Target, phosphoribosyl-ATP pyrophosphatase from Pseudomonas putida: MSDTLNRLAEVLEERKQAAPDSSYVASLYHKGLNKILEKLGEESVETIIAAKDAQISKDYSDVIYETADLWFHSLVMLSALGQHPQAVLDELERRFGLSGHDEKAARQPSA

Starting antibody Fv, with VH and VL each numbered sequentially: VH: QVQLVQSGAEVKKPGASVKVSCKAFGYTFTDYKIHWVRQAPGQGLEWVGWIRPANAGTNYAQKFQGRVTMTRDTSISTAYMELSRLRSDDTAVYYCARESYGIDTGRTLAYWGQGTMVTVSS VL: DIQMTQSPSSVSASVGDRVTIACRASQSIDDKLNWYQQRPGKAPQLLIYATSVLASGVPSRFSGSGSGTDFTLTINSLQPEDFATYYCQQLNPLSATFGGGTKLEIK

Predicted complex (target, then binder):
């Protein structure tokens, strides 16, 4: 199985040492966290627009493209904060472990 | 190595049609859009439209709606642009260009064909 | 439709000069602005993408800046090989729009 997120995390870490005019990610690190957060918000809106357009056109290629951009900028944010995407996968995995019987038991029985 | 090779120069009369080809090498043809851009002599670059080779989806500049048709043949990795009802002001070099992006890049037109001169004269 | 307005349309300068070319978008395009260099008789070549990132092999005397609607290409210490026409471009999933071009002539 491809470990795409690990490979991306490695590239993003390497770009911390790159000149700002040699790499898009390096330019974002240079501009700082607030700029990275602005990009994340913009990509969220572009993803929403792409999804609405795909409902009409029935061509889903752009929504996949924009979702990939959104995920990418989320990974840049995590990297800037010293976090690896495995931490997100671990949290999602933890939630799978919590989901079964405990959630179904939330309603109080009539005793 | 990514390369786009276009068909040869064309001389056409007003009212005719022209079909320009763009053969792609060095990458998976269906992964990226092909754009068509023209340049009249002494003028700037003018976007004509794009085709998505994977599903033949297209989008054309409004100026060319109804006169341009973009197609492709995935078995030979070739995109086509056909322009009909030619006028003298359609005389231009027509380029194909591949849309490009990667892990650490934005959306660009990084790879261009050599251009195809289309001359429309009476 | 997004329109791209580029100025000046031409400029004459000497080797060693600093040249600045402006590009304005009719609406915000964030940092999704590319610059192309075109030598006479040749296809355009990508010069800068994402406003400020140099394409491979582009010398550091070229730089780009701006955001939103206003963008600038700067050439520091102009060289003879920089004689060309320069185009800005916005590129989104639906379309591309080029500026009108700036012809740079070396005195």

All structures and binding outcomes here are computed predictions rather than measurements.

## VL D31E

Computed binding is essentially unchanged with VL D31E, and the starting design remains the current lead. In CDR-L1, aspartate lies against target Lys39 and forms a salt bridge with it. The longer glutamate pairs with target Lys35 instead, apparently an even trade.

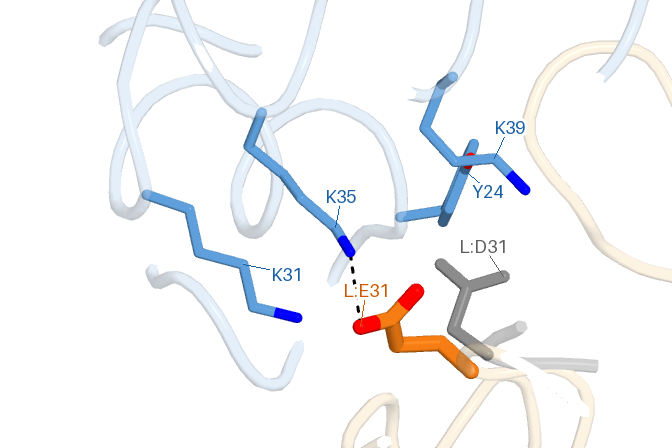
VL D31E near target Lys35 and Lys39, with the old side chain gray, the new one orange and target residues blue. In every panel, a dashed line is a polar contact in that particular model; the text goes by what most predictions agree on, which may be fewer bonds.

## VH D104L

VH D104L is a far poorer predicted binder. The CDR-H3 aspartate forms a salt bridge with target Arg15 and hydrogen bonds to target Ser23 and the backbone of Tyr24 and Val25. Leucine's side chain can do neither, which probably explains the loss, although the mutant yields no reliable pose to inspect.

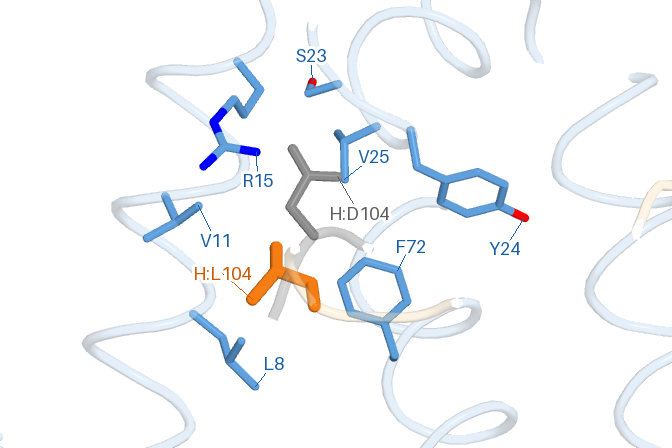
VH D104L with target Arg15, Ser23, Tyr24 and Val25.

## VL P93R

Computed binding goes up sharply with VL P93R, which becomes the current lead. The CDR-L3 proline only grazes target Asp62 and Glu66. Arginine rests against both, reaches target Ala50, and forms salt bridges with target Asp53 and Asp62. A long cation seems to suit this acidic patch enough to outweigh losses elsewhere, including the bridge from VH Lys33 to target Asp62.

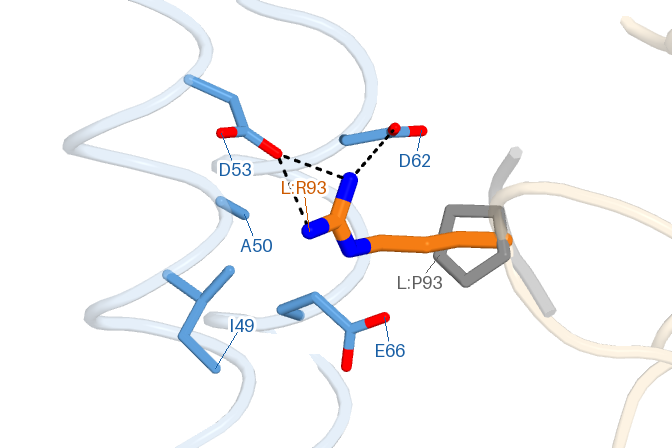
VL P93R with target Ala50, Asp53, Asp62 and Glu66.

## VL D30S

VL D30S outperforms the current lead in silico and is carried forward. The CDR-L1 aspartate sits close to target Glu42, a like charge, so serine likely relieves repulsion while adding a hydrogen bond to that glutamate. VH Asp104 also regains its hydrogen bond to the backbone of target Val25.

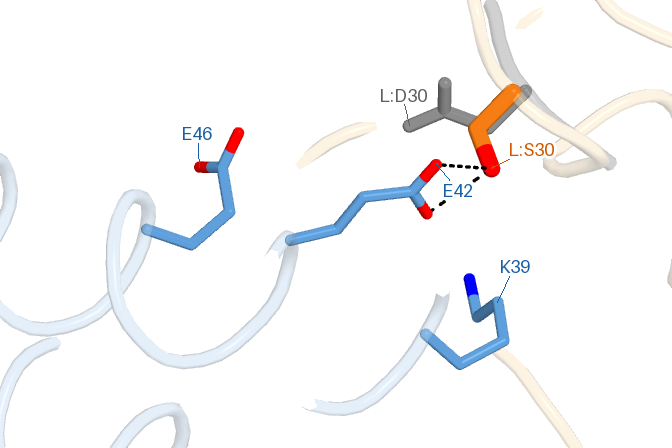
VL D30S with target Lys39, Glu42 and Glu46.

## VL V53Y

VL V53Y underperforms in silico by a wide margin. In CDR-L2, valine fits against target Ser22, Ser23 and Tyr24. Tyrosine gives up Ser22 and gains a hydrogen bond to target Ser27, while VH Asp104 loses its hydrogen bonds to target Ser23 and Val25. The bulky ring may disturb how this stretch of the target meets CDR-H3.

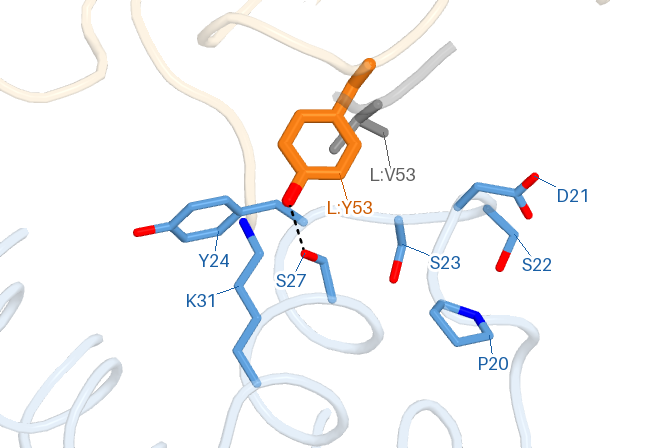
VL V53Y with target Ser22, Ser23, Tyr24 and Ser27.

## VH D104H

With VH D104H, computed binding goes down. Histidine leans on target Tyr24 and Phe72 but lacks aspartate's hydrogen bonds and its salt bridge to target Arg15. New hydrogen bonds from the VH Thr105 backbone to target Tyr65 and Asp69 apparently fail to compensate.

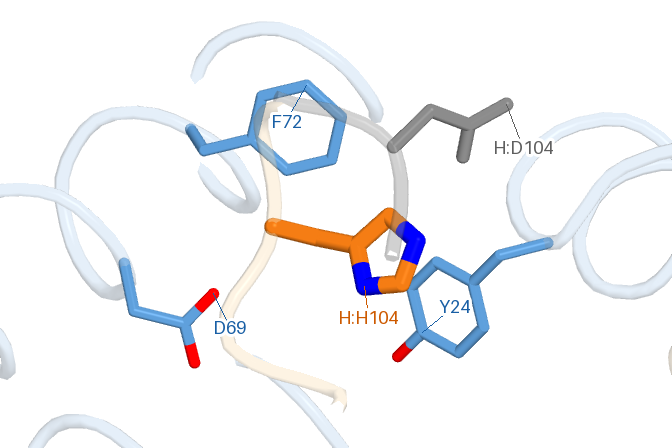
VH D104H with target Tyr24, Asp69 and Phe72, the old binder overlaid on the new pose.

## VL K32D

VL K32D is a poorer predicted binder. In the current lead, this CDR-L1 lysine only brushes target Lys39, Glu43 and Glu46. Aspartate gains a salt bridge with Lys39, but VH Asp104 loses hold of target Val25. That loss, or placing an acid near the target's glutamates, may outweigh the new pairing.

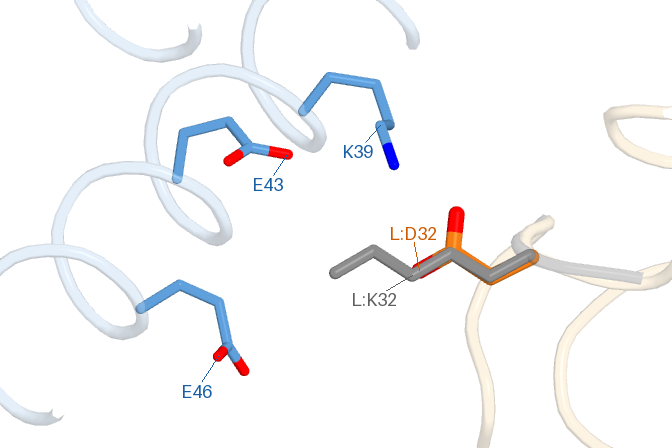
VL K32D with target Lys39, Glu43 and Glu46.

## VH N55R

VH N55R performs about level with the current lead in silico and is not kept. The CDR-H2 asparagine hydrogen bonds to target Asp59, whereas arginine hardly reaches target Lys58. The hydrogen bond therefore appears dispensable.

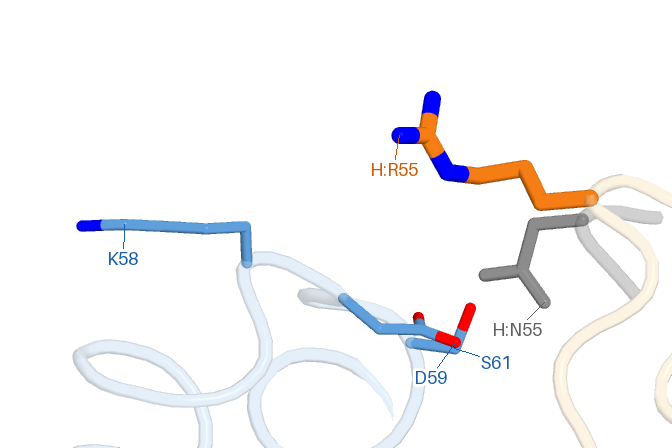
VH N55R with target Lys58, Asp59 and Ser61.

## VL R93V

Computed binding goes down steeply with VL R93V. Valine still touches target Asp62 and Glu66, but loses arginine's contact with target Ala50 and its salt bridges to Asp53 and Asp62. Packing alone seems insufficient on this acidic surface.

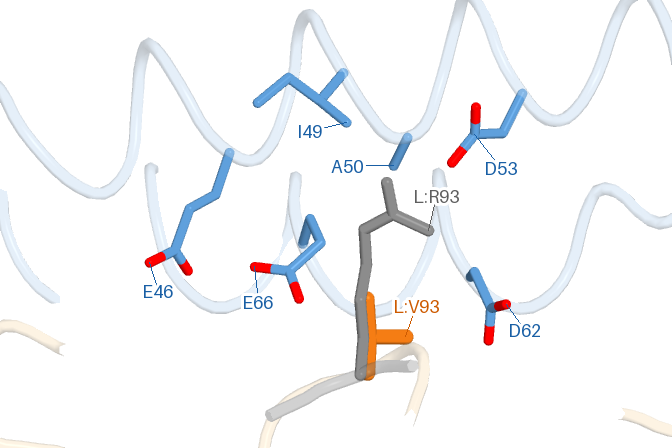
VL R93V with target Ala50, Asp53, Asp62 and Glu66.

## VL R93H

The VL R93H mutant underperforms in silico. Histidine replaces arginine's salt bridges with a hydrogen bond to target Asp53 and packing against target Asp62. Keeping a polar link may be why this substitution costs less than valine.

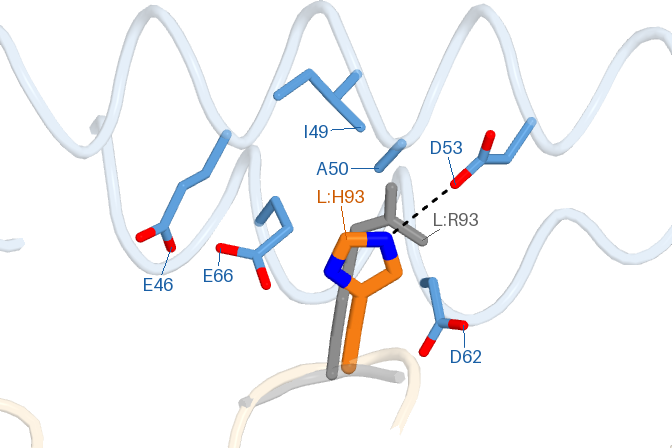
VL R93H with target Asp53, Asp62 and Glu66.

## VL S30Y

VL S30Y makes a poorer predicted binder. Tyrosine lies against target Glu42 without serine's hydrogen bond, and VH Asp104 loses its polar links to target Arg15 and Ser23. A large ring here may shift the Fv enough to unsettle CDR-H3.

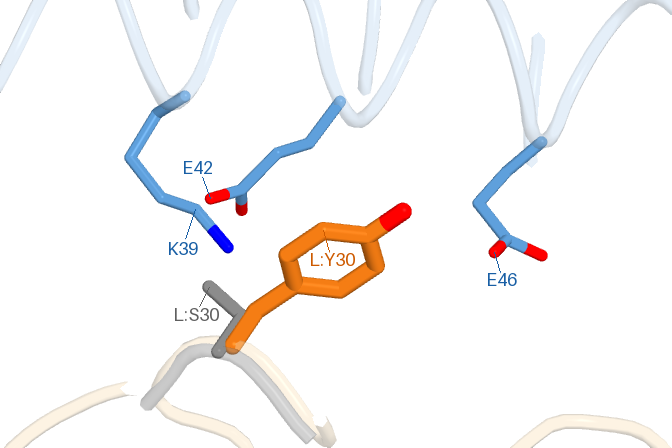
VL S30Y with target Lys39, Glu42 and Glu46.

## VH R52H

Computed binding goes down with VH R52H. The CDR-H2 arginine forms salt bridges with target Asp59 and Asp62 and rests on target Ser61. Histidine merely skims Ser61, and is probably too short and too weakly charged to engage the acids.

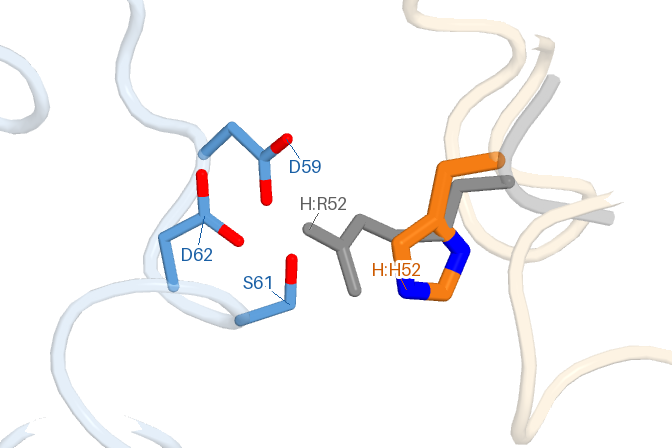
VH R52H with target Asp59, Ser61 and Asp62.

## VH G106P

VH G106P is a better predicted binder and becomes the current lead. The CDR-H3 glycine has no consistent target contact, while proline settles against target Tyr24. The added packing, perhaps with a stiffer loop, seems to outweigh the lost contact between VH Ile103 and target Phe72.

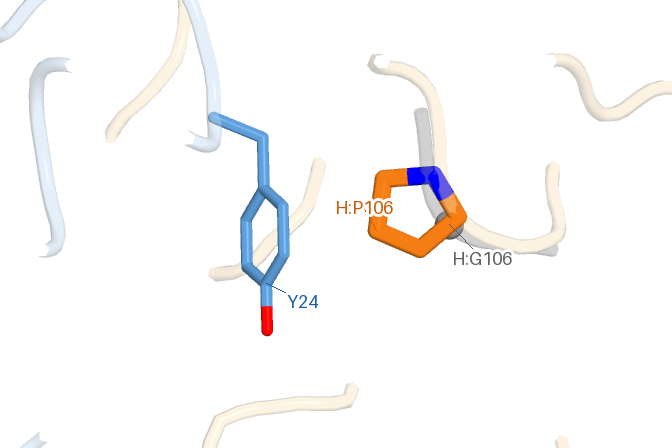
VH G106P with target Tyr24.

## VL D31W

In silico, VL D31W underperforms the current lead. Tryptophan lies against target Tyr24 and Lys39 but forfeits aspartate's salt bridge to the lysine. Since glutamate is tolerated here, negative charge appears more useful than extra surface.

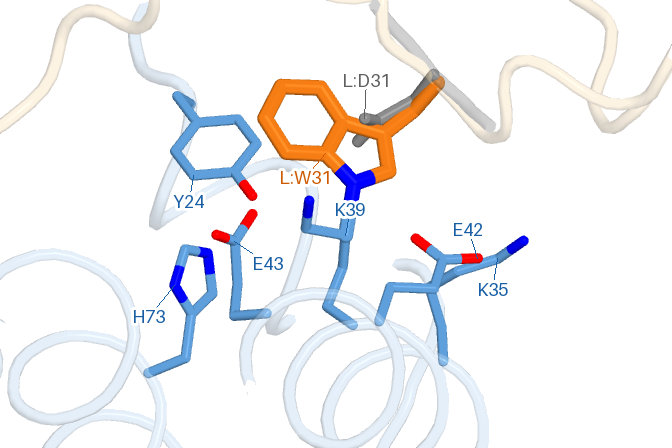
VL D31W with target Tyr24, Lys35 and Lys39.

## VL V53H

VL V53H is a much poorer predicted binder. Histidine exchanges valine's packing along target Ser22 to Tyr24 for hydrogen bonds to target Ser27 and the Pro20 backbone. Neighbouring VL Leu54 loses its backbone hydrogen bond with target Asp21. As with tyrosine, a ring seems to spoil the close fit against this loop.

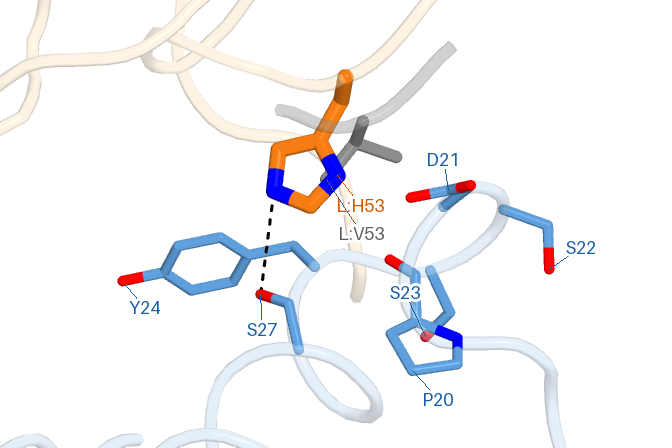
VL V53H with target Pro20, Asp21, Ser22, Ser23, Tyr24 and Ser27.

## VH D104Y

With VH D104Y, computed binding goes down greatly. Tyrosine reaches the hydrophobic target residues Leu8, Val11 and Phe72, abandoning aspartate's salt bridge and hydrogen bonds. Together with leucine and histidine, it suggests that this site depends on a small, charged hydrogen bond acceptor.

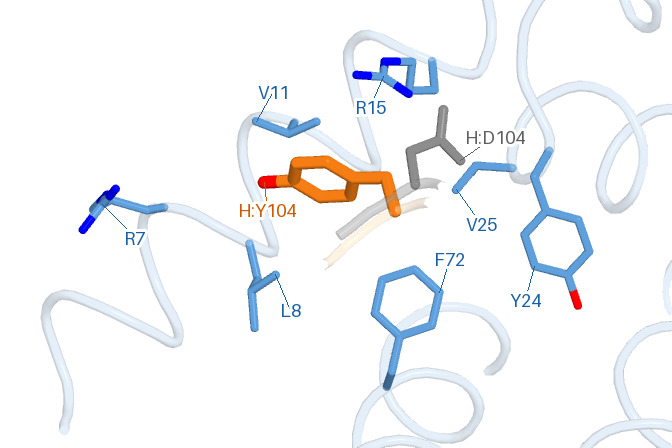
VH D104Y with target Leu8, Val11, Arg15 and Phe72.

## Overall lead and target preferences

The best design combines VL D30S/P93R with VH G106P and is a far better predicted binder than the start.

Its sequence: VH: QVQLVQSGAEVKKPGASVKVSCKAFGYTFTDYKIHWVRQAPGQGLEWVGWIRPANAGTNYAQKFQGRVTMTRDTSISTAYMELSRLRSDDTAVYYCARESYGIDTPRTLAYWGQGTMVTVSS VL: DIQMTQSPSSVSASVGDRVTIACRASQSISDKLNWYQQRPGKAPQLLIYATSVLASGVPSRFSGSGSGTDFTLTINSLQPEDFATYYCQQLNRLSATFGGGTKLEIK

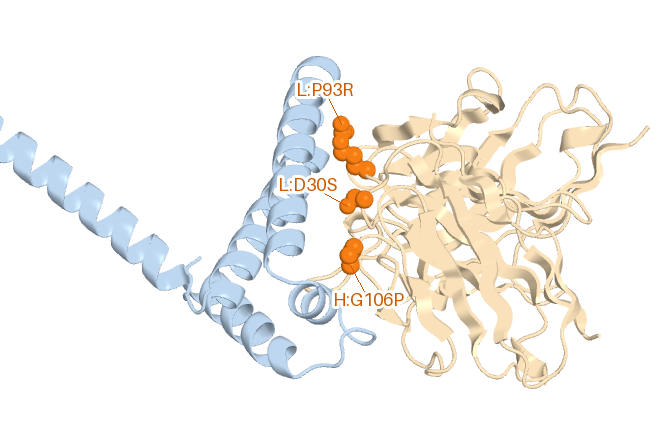
The final complex, with the target pale blue, the binder pale orange and side chains that differ from the start as orange spheres.

The predictions favor long, positive side chains facing the target's acids: VL Arg93 at target Glu46, Asp53 and Asp62, and VH Arg52 at target Asp59 and Asp62. They also favor VH Asp104, which joins target Arg15 to the binder while hydrogen bonding along target Ser23 to Val25, and an acid at VL position 31, beside target Lys35 and Lys39. Compact residues do best elsewhere, with VL Ser30 at target Glu42, and VL Val53 and VH Pro106 against target Tyr24.

They disfavor acids at VL positions 30 and 32, aromatic rings at VL positions 30, 31 and 53, and trading the salt bridges of VH Arg52, VH Asp104 or VL Arg93 for packing alone.